# Nanobody design against a TnsA endonuclease N-terminal domain-containing protein

The target was a TnsA endonuclease N-terminal domain-containing protein from a Gammaproteobacteria bacterium.

Target sequence: MASKFHQSFFHPNNPKKYVGKGSIKMRSSWETTFAMFCDNDPNVLEWASESIRIPYFNPLTRKKTTYVPDFLVRYKDARGKEVVELVEIKPYKQSVFEGRQNQKQKEVVAVNHAKWKAAQMFCKAKGIQFRVVTEKELYRK

Starting nanobody, numbered sequentially along the chain: QVQLVESGGGLVQPGRSLRLSCAASGYDLGFRTKAWYRQAPGKQRELVASISILGSTTYADSVKGRFTISRDNGKNTVYLQMNSLKPEDTAVYYCNVDNEDYWGQGTQVTVSS

Computed backbone of the complex, before any changes:
């Protein structure tokens, strides 16, 4: 109900940079913040939301399933070289194991690490980069 | 080491077709932006067609409807199908990938009676 009727569509100011298909749905304010960065930053040349499906093995369910990372971005780095990068946006606490995590929180981290291992292998095979972006990177600069 | 090898140019009569190929080695073209440029004598190099990291295509107005850019990721190759060729299409055609530093040597296309 709520996500379906709110606001969820992103409308870029620079639609020619967007290379995904269909409407652009945002599932969190963090994703919206990153999409606004892609849309506005002159070093971002092309971007897409939820465009690639990657198979992985879920260690909790013991089943093969798929993972869809948040963004695919082509951009110029600080040296002016073009990079294609697959980006996952995730809270820091869901990306690392810490001593004060209960079992459910540890399971979330374990599933995320399985997804990201599969994504890293996929990106290596395709000659692109993979990066997990947390709130520490998203709002720091 | 990245190599781009263009082929398929030649001399043809107006109204005929040519298919240019650009085969890449040492570099996976899959999630890369691929483009064809052309340069006629005394003119600046101009974009003819491009294909995005996810496969959407863009064409110069002068070739839209006559030229088609495509890719075969299995062969690591990008193509330019050029139909209904005109004398104005005479140029050296260059393959380009993601970065202005990766160019082929060019292939000459001449359209003349």
């Amino acid at each position: 109900m709520a996500s379906k009727f709110h606001q969820s569509f992103f409308h870029p100011n620079n639609p020619k940079k967007y290379v995904g298909k269909g409407s652009i749905k945002m599932r969190s304010s963090w994703e919206t913040t990153f999409a606004m960065f892609c849309d506005n930053d002159p070093n971002v040349l092309e971007w897409a939301s939820e465009s690639i499906r990657i198979p992985y093995f879920n260690p909790l369910t013991r089943k093969k399933t798929t993972y869809v990372p948040d963004f695919l971005v082509r951009y110029k780095d600080a040296r002016g070289k073009e990079v294609v990068e697959l980006v996952e946006i995730k809270p820091y606490k869901q990306s690392v194991f810490e001593g004060r995590q209960n079992q459910k929180q540890k399971e979330v981290v374990a599933v995320n690490h399985a997804k990201w291992k599969a994504a890293q292998m996929f990106c290596k095979a395709k000659g692109i980069q993979f990066r997990v972006v947390t709130e520490k990177e998203l709002y720091r600069k | 080491q990245v190599q781009l090898v263009e082929s398929g140019g030649g001399l043809v009569q107006p109204g005929r077709s040519l298919r240019l190929s650009c085969a890449a080695s040492g570099y996976d073209l899959g999630f890369r932006t691929k483009a064809w440029y052309r340069q006629a004598p005394g003119k600046q190099r101009e974009l003819v067609a491009s294909i995005s990291i996810l496969g959407s295509t863009t064409y110069a107005d002068s070739v839209k409807g006559r030229f088609t850019i495509s890719r075969d990721n299995g062969k690591n190759t990008v193509y330019l199908q050029m139909n209904s060729l005109k004398p104005e299409d005479t140029a050296v055609y260059y393959c380009n990938v993601d970065n202005e530093d990766y160019w082929g040597q060019g292939t000459q296309v001449t359209v003349s009676s």

All structures and outcomes here were model predictions, and experiments might tell a different story.

## CDR2, CDR1 and the target's nonpolar side chains

We begin in CDR2 of the binder, with I53W. The isoleucine lay against target residues V19, E46, L72 and R74, and its backbone made a hydrogen bond to E46. By the model, this mutant was far less likely to bind than its parent, the starting design, which stayed in place. No reliable pose emerged, so there were no new contacts to read. My inference is that the site was closely fitted to isoleucine and could not take a broad indole ring.

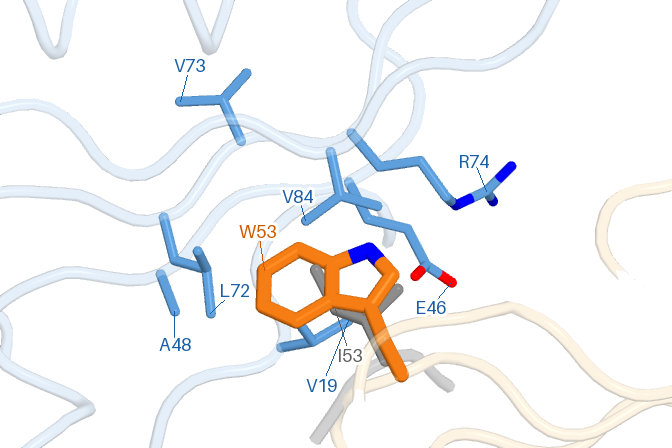
The binder's I53W edit near target V19, E46, L72 and R74, with the old side chain in gray, the new one in orange and target residues in blue. The close-ups each come from a single predicted structure, whose polar contacts are dashed; some don't hold up in repeat predictions, and the text doesn't count them.

Over in CDR1, the next edit was F31Y. The phenylalanine sat among the target's I52, L72, F122, K126 and I128, a largely nonpolar patch between a helix and nearby loops. Predicted affinity was higher, and this mutant became the parent. Tyrosine kept those neighbors except L72 and showed no new hydrogen bond. The aromatic ring probably preserved the packing, but the contacts did not explain the gain.

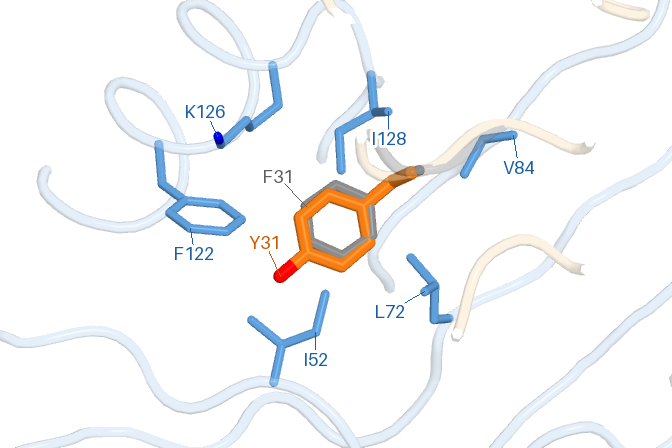
F31Y among target I52, L72, F122, K126 and I128.

Back in CDR2, S52G removed a small side chain that rested on target V19. The mutant scored about level with the parent in the model and was not kept. Glycine only grazed E46. Elsewhere, the binder's T33 lost its hydrogen bond to E46 and its packing against R74, and I53 lost its backbone bond to E46. Apparently those contacts could loosen at little cost.

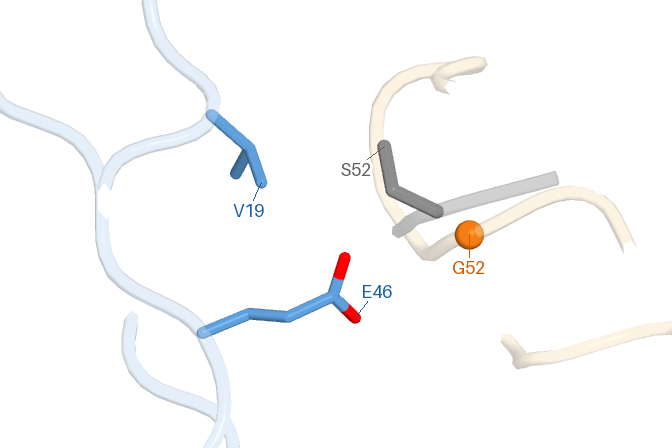
S52G beside target V19 and E46.

Now consider I53L, which swapped the isoleucine touching target V19, E46, L72 and R74 for its isomer. Predicted affinity was lower, though the drop was smaller than with tryptophan, and isoleucine stayed. The model could not place this mutant with confidence. Leucine is similarly bulky and greasy but branches one carbon farther from the backbone, so shape seemed to matter here as well as size.

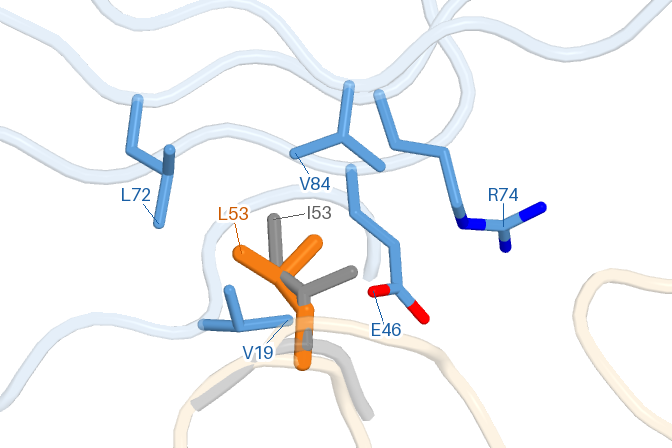
I53L with target V19, E46, L72, R74 and V84.

Y31P put proline where the binder's tyrosine met target I52, F122, K126 and I128. This mutant scored far below the parent in the prediction and was set aside. It had no dependable pose. Proline lacks the reach of an aromatic ring and restricts the backbone, so it may have both emptied the patch and bent CDR1.

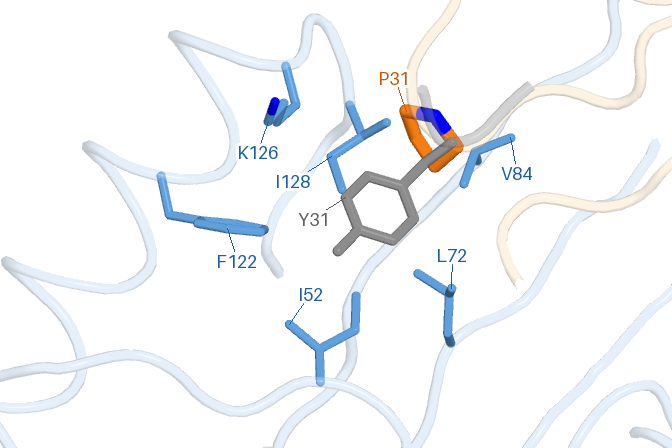
Y31P laid onto the parent's pose, with target I52, F122, K126 and I128.

## Around target E82, G127 and I128

Turning to CDR3, the binder's D98 sat close to target E82, one negative charge beside another. The edit was D98G. Predicted affinity was essentially unchanged, and the parent kept its aspartate. Glycine hardly reached E82, while the backbone of the neighboring N99 gained a hydrogen bond to it. You might expect removing a like charge to help. Perhaps the repulsion was mild, or the flexibility of glycine offset the relief.

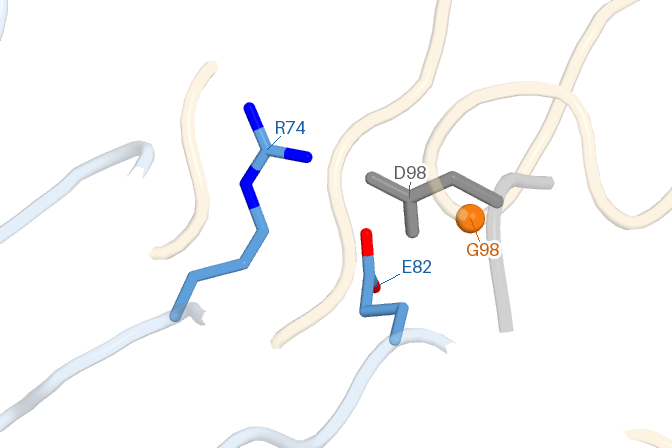
D98G near target R74 and E82.

In CDR1, R32T shortened an arginine that donated a hydrogen bond to the backbone of target G127. The mutant was less likely to bind, by the model, and was dropped. Its placement on the target was uncertain. Arginine offers a long reach and a charged tip well suited to a backbone carbonyl, and threonine probably could not stand in for it.

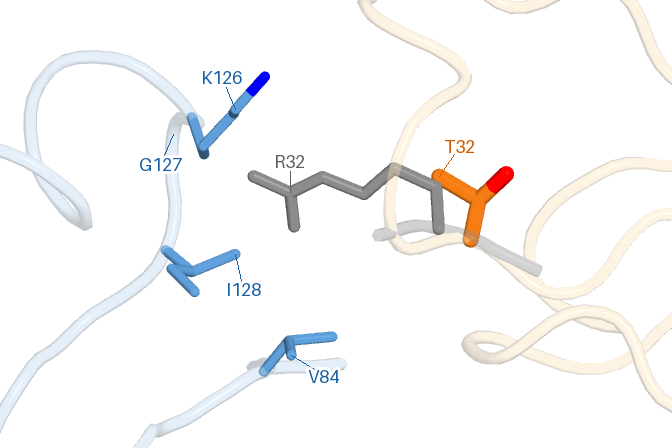
R32T near target V84, K126, G127 and I128.

Next came N99S in CDR3, where the asparagine made only glancing contact with target E82. The model scored this mutant above the parent, and it took over, carrying Y31 and S99. Serine packed against E82 and formed hydrogen bonds to both R74 and E82, while the binder's R32 gained a contact with V84. The bonds are a tempting explanation, but a smaller side chain may simply have let the loop settle against the target's strands.

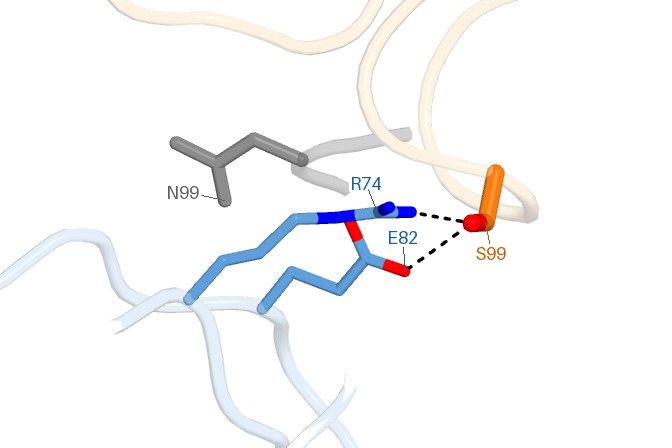
N99S with target R74 and E82, the old binder laid onto the new pose.

The following mutant combined R32Q and D98Y. In the parent, R32 lay against target V84 and bonded to the G127 backbone, while D98 now pressed against the like-charged E82. Predicted affinity was far lower, and neither edit was retained. No trustworthy pose was found. Losing arginine would fit the R32T result, but a bulky tyrosine might also have crowded E82, and the two effects could not be separated.

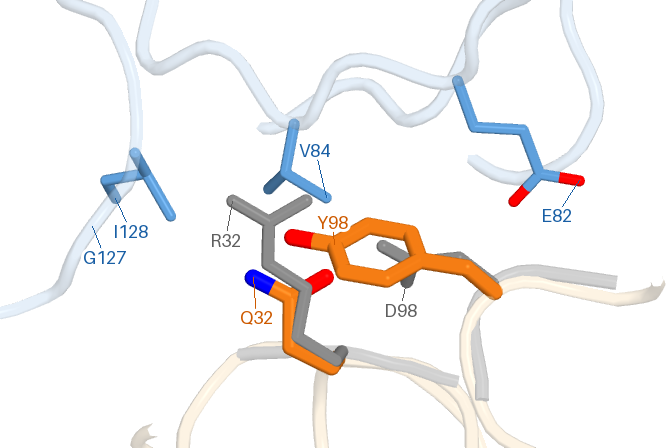
R32Q and D98Y with target E82, V84, G127 and I128.

Y31N returned to the ring nestled among target I52, F122, K126 and I128. By the model, the mutant was much less likely to bind, so tyrosine remained. The complex had no well-defined arrangement. Asparagine is short and polar, a poor match for these nonpolar surfaces. Taken with phenylalanine, tyrosine and proline, it suggested that this position needed a large aromatic side chain.

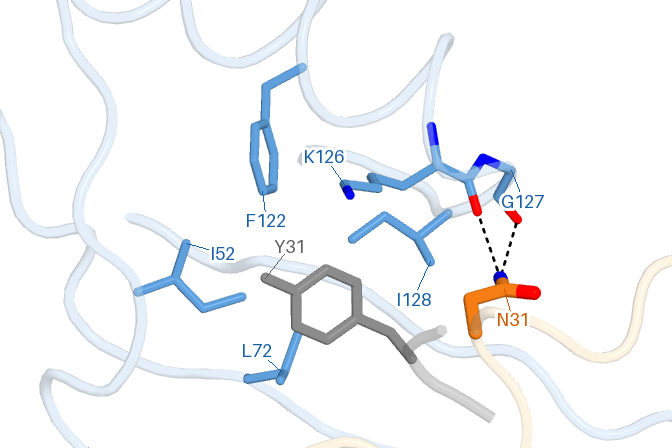
Y31N among target I52, L72, F122, K126 and I128.

## The rim and target R74

Here we have edits in two loops at once, D28N in CDR1 and S56K in CDR2. The aspartate only brushed A125 and K126 at the end of a target helix, and the serine scarcely met V19. Predicted affinity was higher, and both edits entered the parent. N28 packed against K126, while K56 lay along V19 and made a hydrogen bond to the backbone of Y18. Both turned marginal contacts into closer ones, which plausibly helped, though neither could be credited alone.

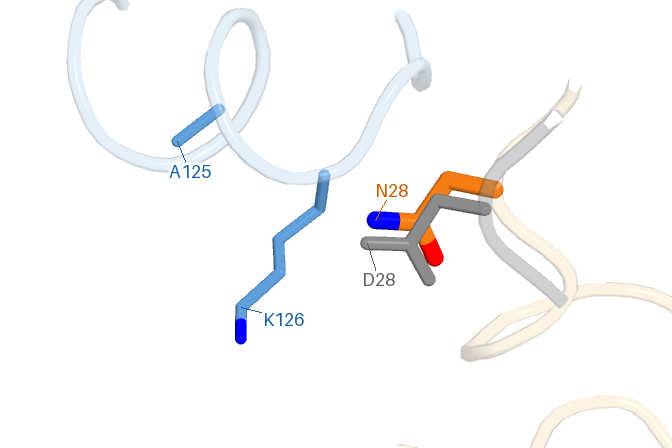
D28N beside target A125 and K126.

T33Y changed a CDR1 threonine that made hydrogen bonds to target E46 and R74 and also packed against R74. The mutant was more likely to bind, by the model, and became the new parent. Tyrosine kept the packing on R74 but neither hydrogen bond, and the binder's I53 lost its packing against E46. So the contacts alone did not account for the improvement. An aromatic face can pair well with arginine's flat, charged group, and that may have outweighed the losses.

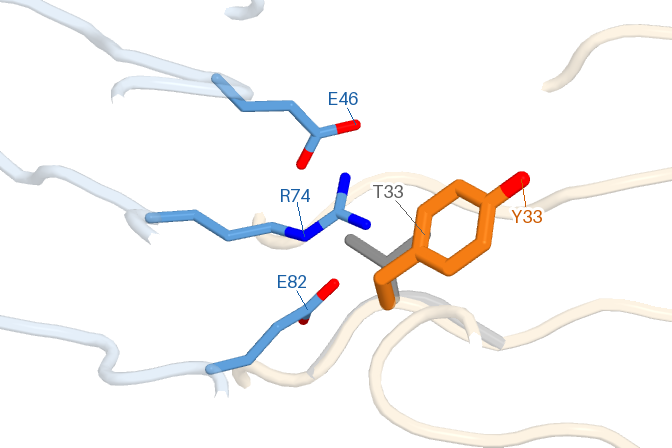
T33Y with target E46, R74 and E82.

At the same position, Y33D offered target R74 a negative charge in place of the ring that had rested on it. Predicted affinity fell sharply, and the parent was unchanged. With no credible pose, there was no evidence of a salt bridge. Remember that the target's acidic E46 and E82 flanked R74. Aspartate may have been repelled by them while also giving up the ring's packing.

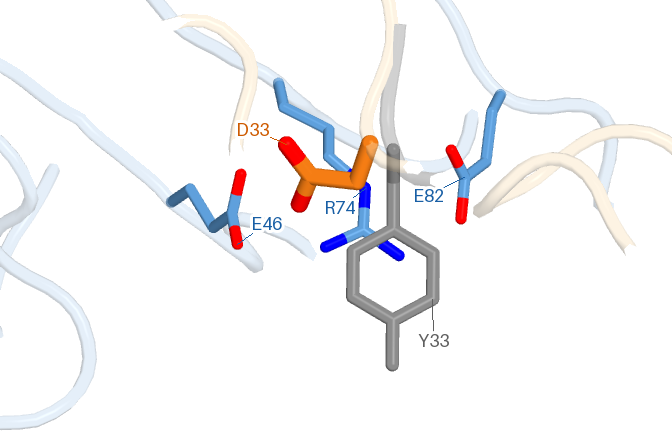
Y33D laid onto the parent's pose, with target E46, R74 and E82.

Then Y33S was paired with K56R. The tyrosine lay against target R74, and the lysine in this parent touched V19, with its bond to Y18 no longer seen. The mutant scored below the parent in the model, and both edits were discarded. S33 packed against R74 and hydrogen-bonded to it, while R56 bonded to the Y18 backbone but left V19. The new bonds apparently did not repay the lost ring or the lost V19 contact, although I cannot say which edit cost more.

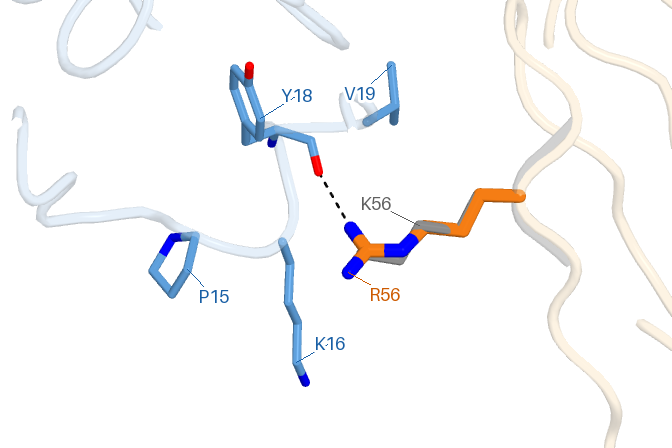
K56R near target P15, K16, Y18 and V19.

## The loops facing target K126, E82 and V19

N28P placed proline in CDR1, where asparagine leaned on target K126. The model found this mutant about as likely to bind as the parent, and N28 was retained. Proline kept the K126 contact and added one with G127. This rim position seemed to need no amide and to tolerate a constrained backbone, a useful contrast with position 31.

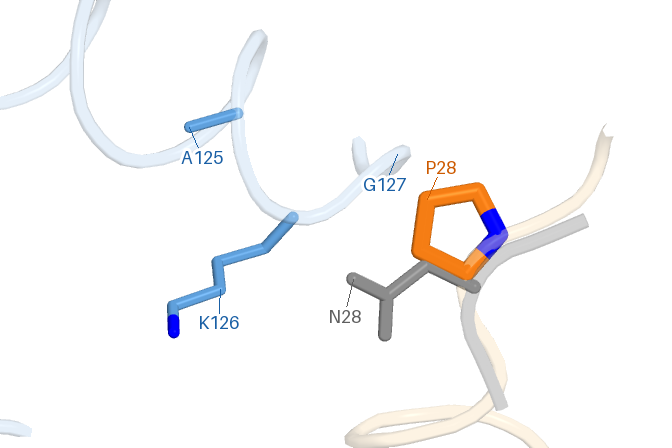
N28P beside target A125, K126 and G127.

In CDR3, S99G removed a serine side chain that made hydrogen bonds to target R74 and E82, at a position whose backbone also bonded to E82. Predicted affinity stayed about the same, and the parent kept serine. Glycine made only faint contact with either residue. That argued against the hydrogen bonds as the main source of the earlier gain. Small size, which serine and glycine share, fitted the results better.

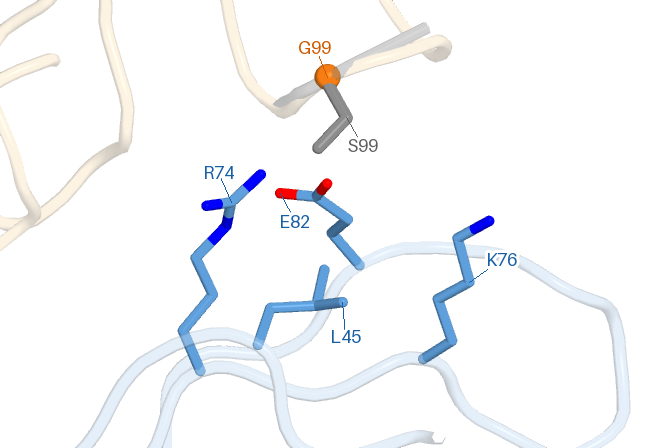
S99G with target L45, R74, K76 and E82.

Another mutant joined N28Q in CDR1 with L54I in CDR2. The asparagine touched target K126, and the leucine packed against V19, S51 and L72. It was less likely to bind, by the model, and the parent stood. Q28 kept K126 and gained a hydrogen bond to the A125 backbone. I54 kept V19 and S51 but lost L72, and the neighboring I53 lost V19. Looser CDR2 packing was a plausible cause, but neither edit was tested alone.

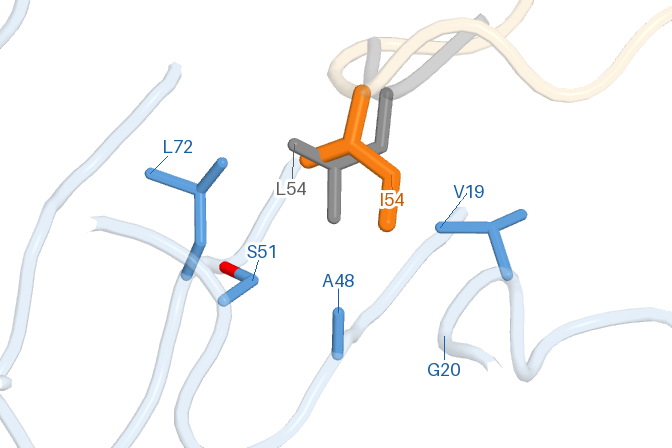
L54I among target V19, A48, S51 and L72.

## What the target favored

The best design was that standing parent, carrying D28N, F31Y, T33Y, S56K and N99S. Its predicted affinity was far higher than that of the starting nanobody, and its interface was modelled with confidence. In that pose, the binder's D101 also made a hydrogen bond to the backbone of target E82.

Final sequence: QVQLVESGGGLVQPGRSLRLSCAASGYNLGYRYKAWYRQAPGKQRELVASISILGKTTYADSVKGRFTISRDNGKNTVYLQMNSLKPEDTAVYYCNVDSEDYWGQGTQVTVSS

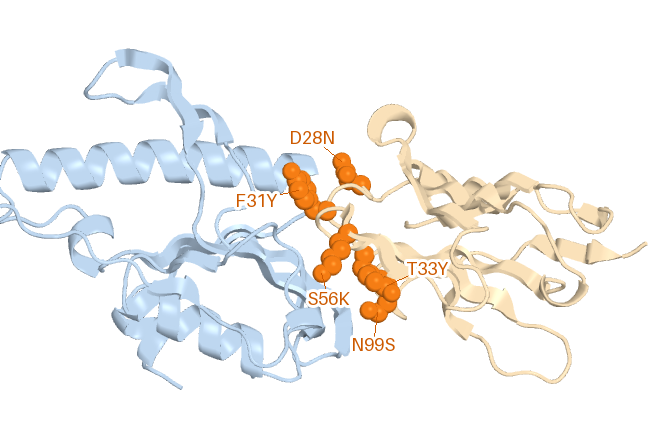
The whole final complex, with the target in pale blue, the binder in pale orange and side chains that differ from the start as orange spheres.

So what did this target want? The predictions pointed to binder positions 31, 32, 33 and 53 as carrying the interface. They favored an aromatic ring at 31, preferably tyrosine, against target I52, F122, K126 and I128. They favored arginine at 32, reaching V84 and the G127 backbone, and tyrosine at 33, lying against R74. At 53 they preferred isoleucine, fitted among V19, L72 and R74.

Around that core, the predictions favored a small residue at binder position 99 and accepted either asparagine or proline at 28. Lysine at 56 and leucine at 54, both against target V19, were supported only by paired edits. Glycine was tolerated at 52 and 98 but brought no benefit.

The changes to avoid, by these predictions, were proline or a short polar residue at 31, a shorter replacement for arginine at 32, an acid at 33, and a larger or differently branched side chain at 53. Overall, well-fitted packing appeared to count for more on this surface than added hydrogen bonds.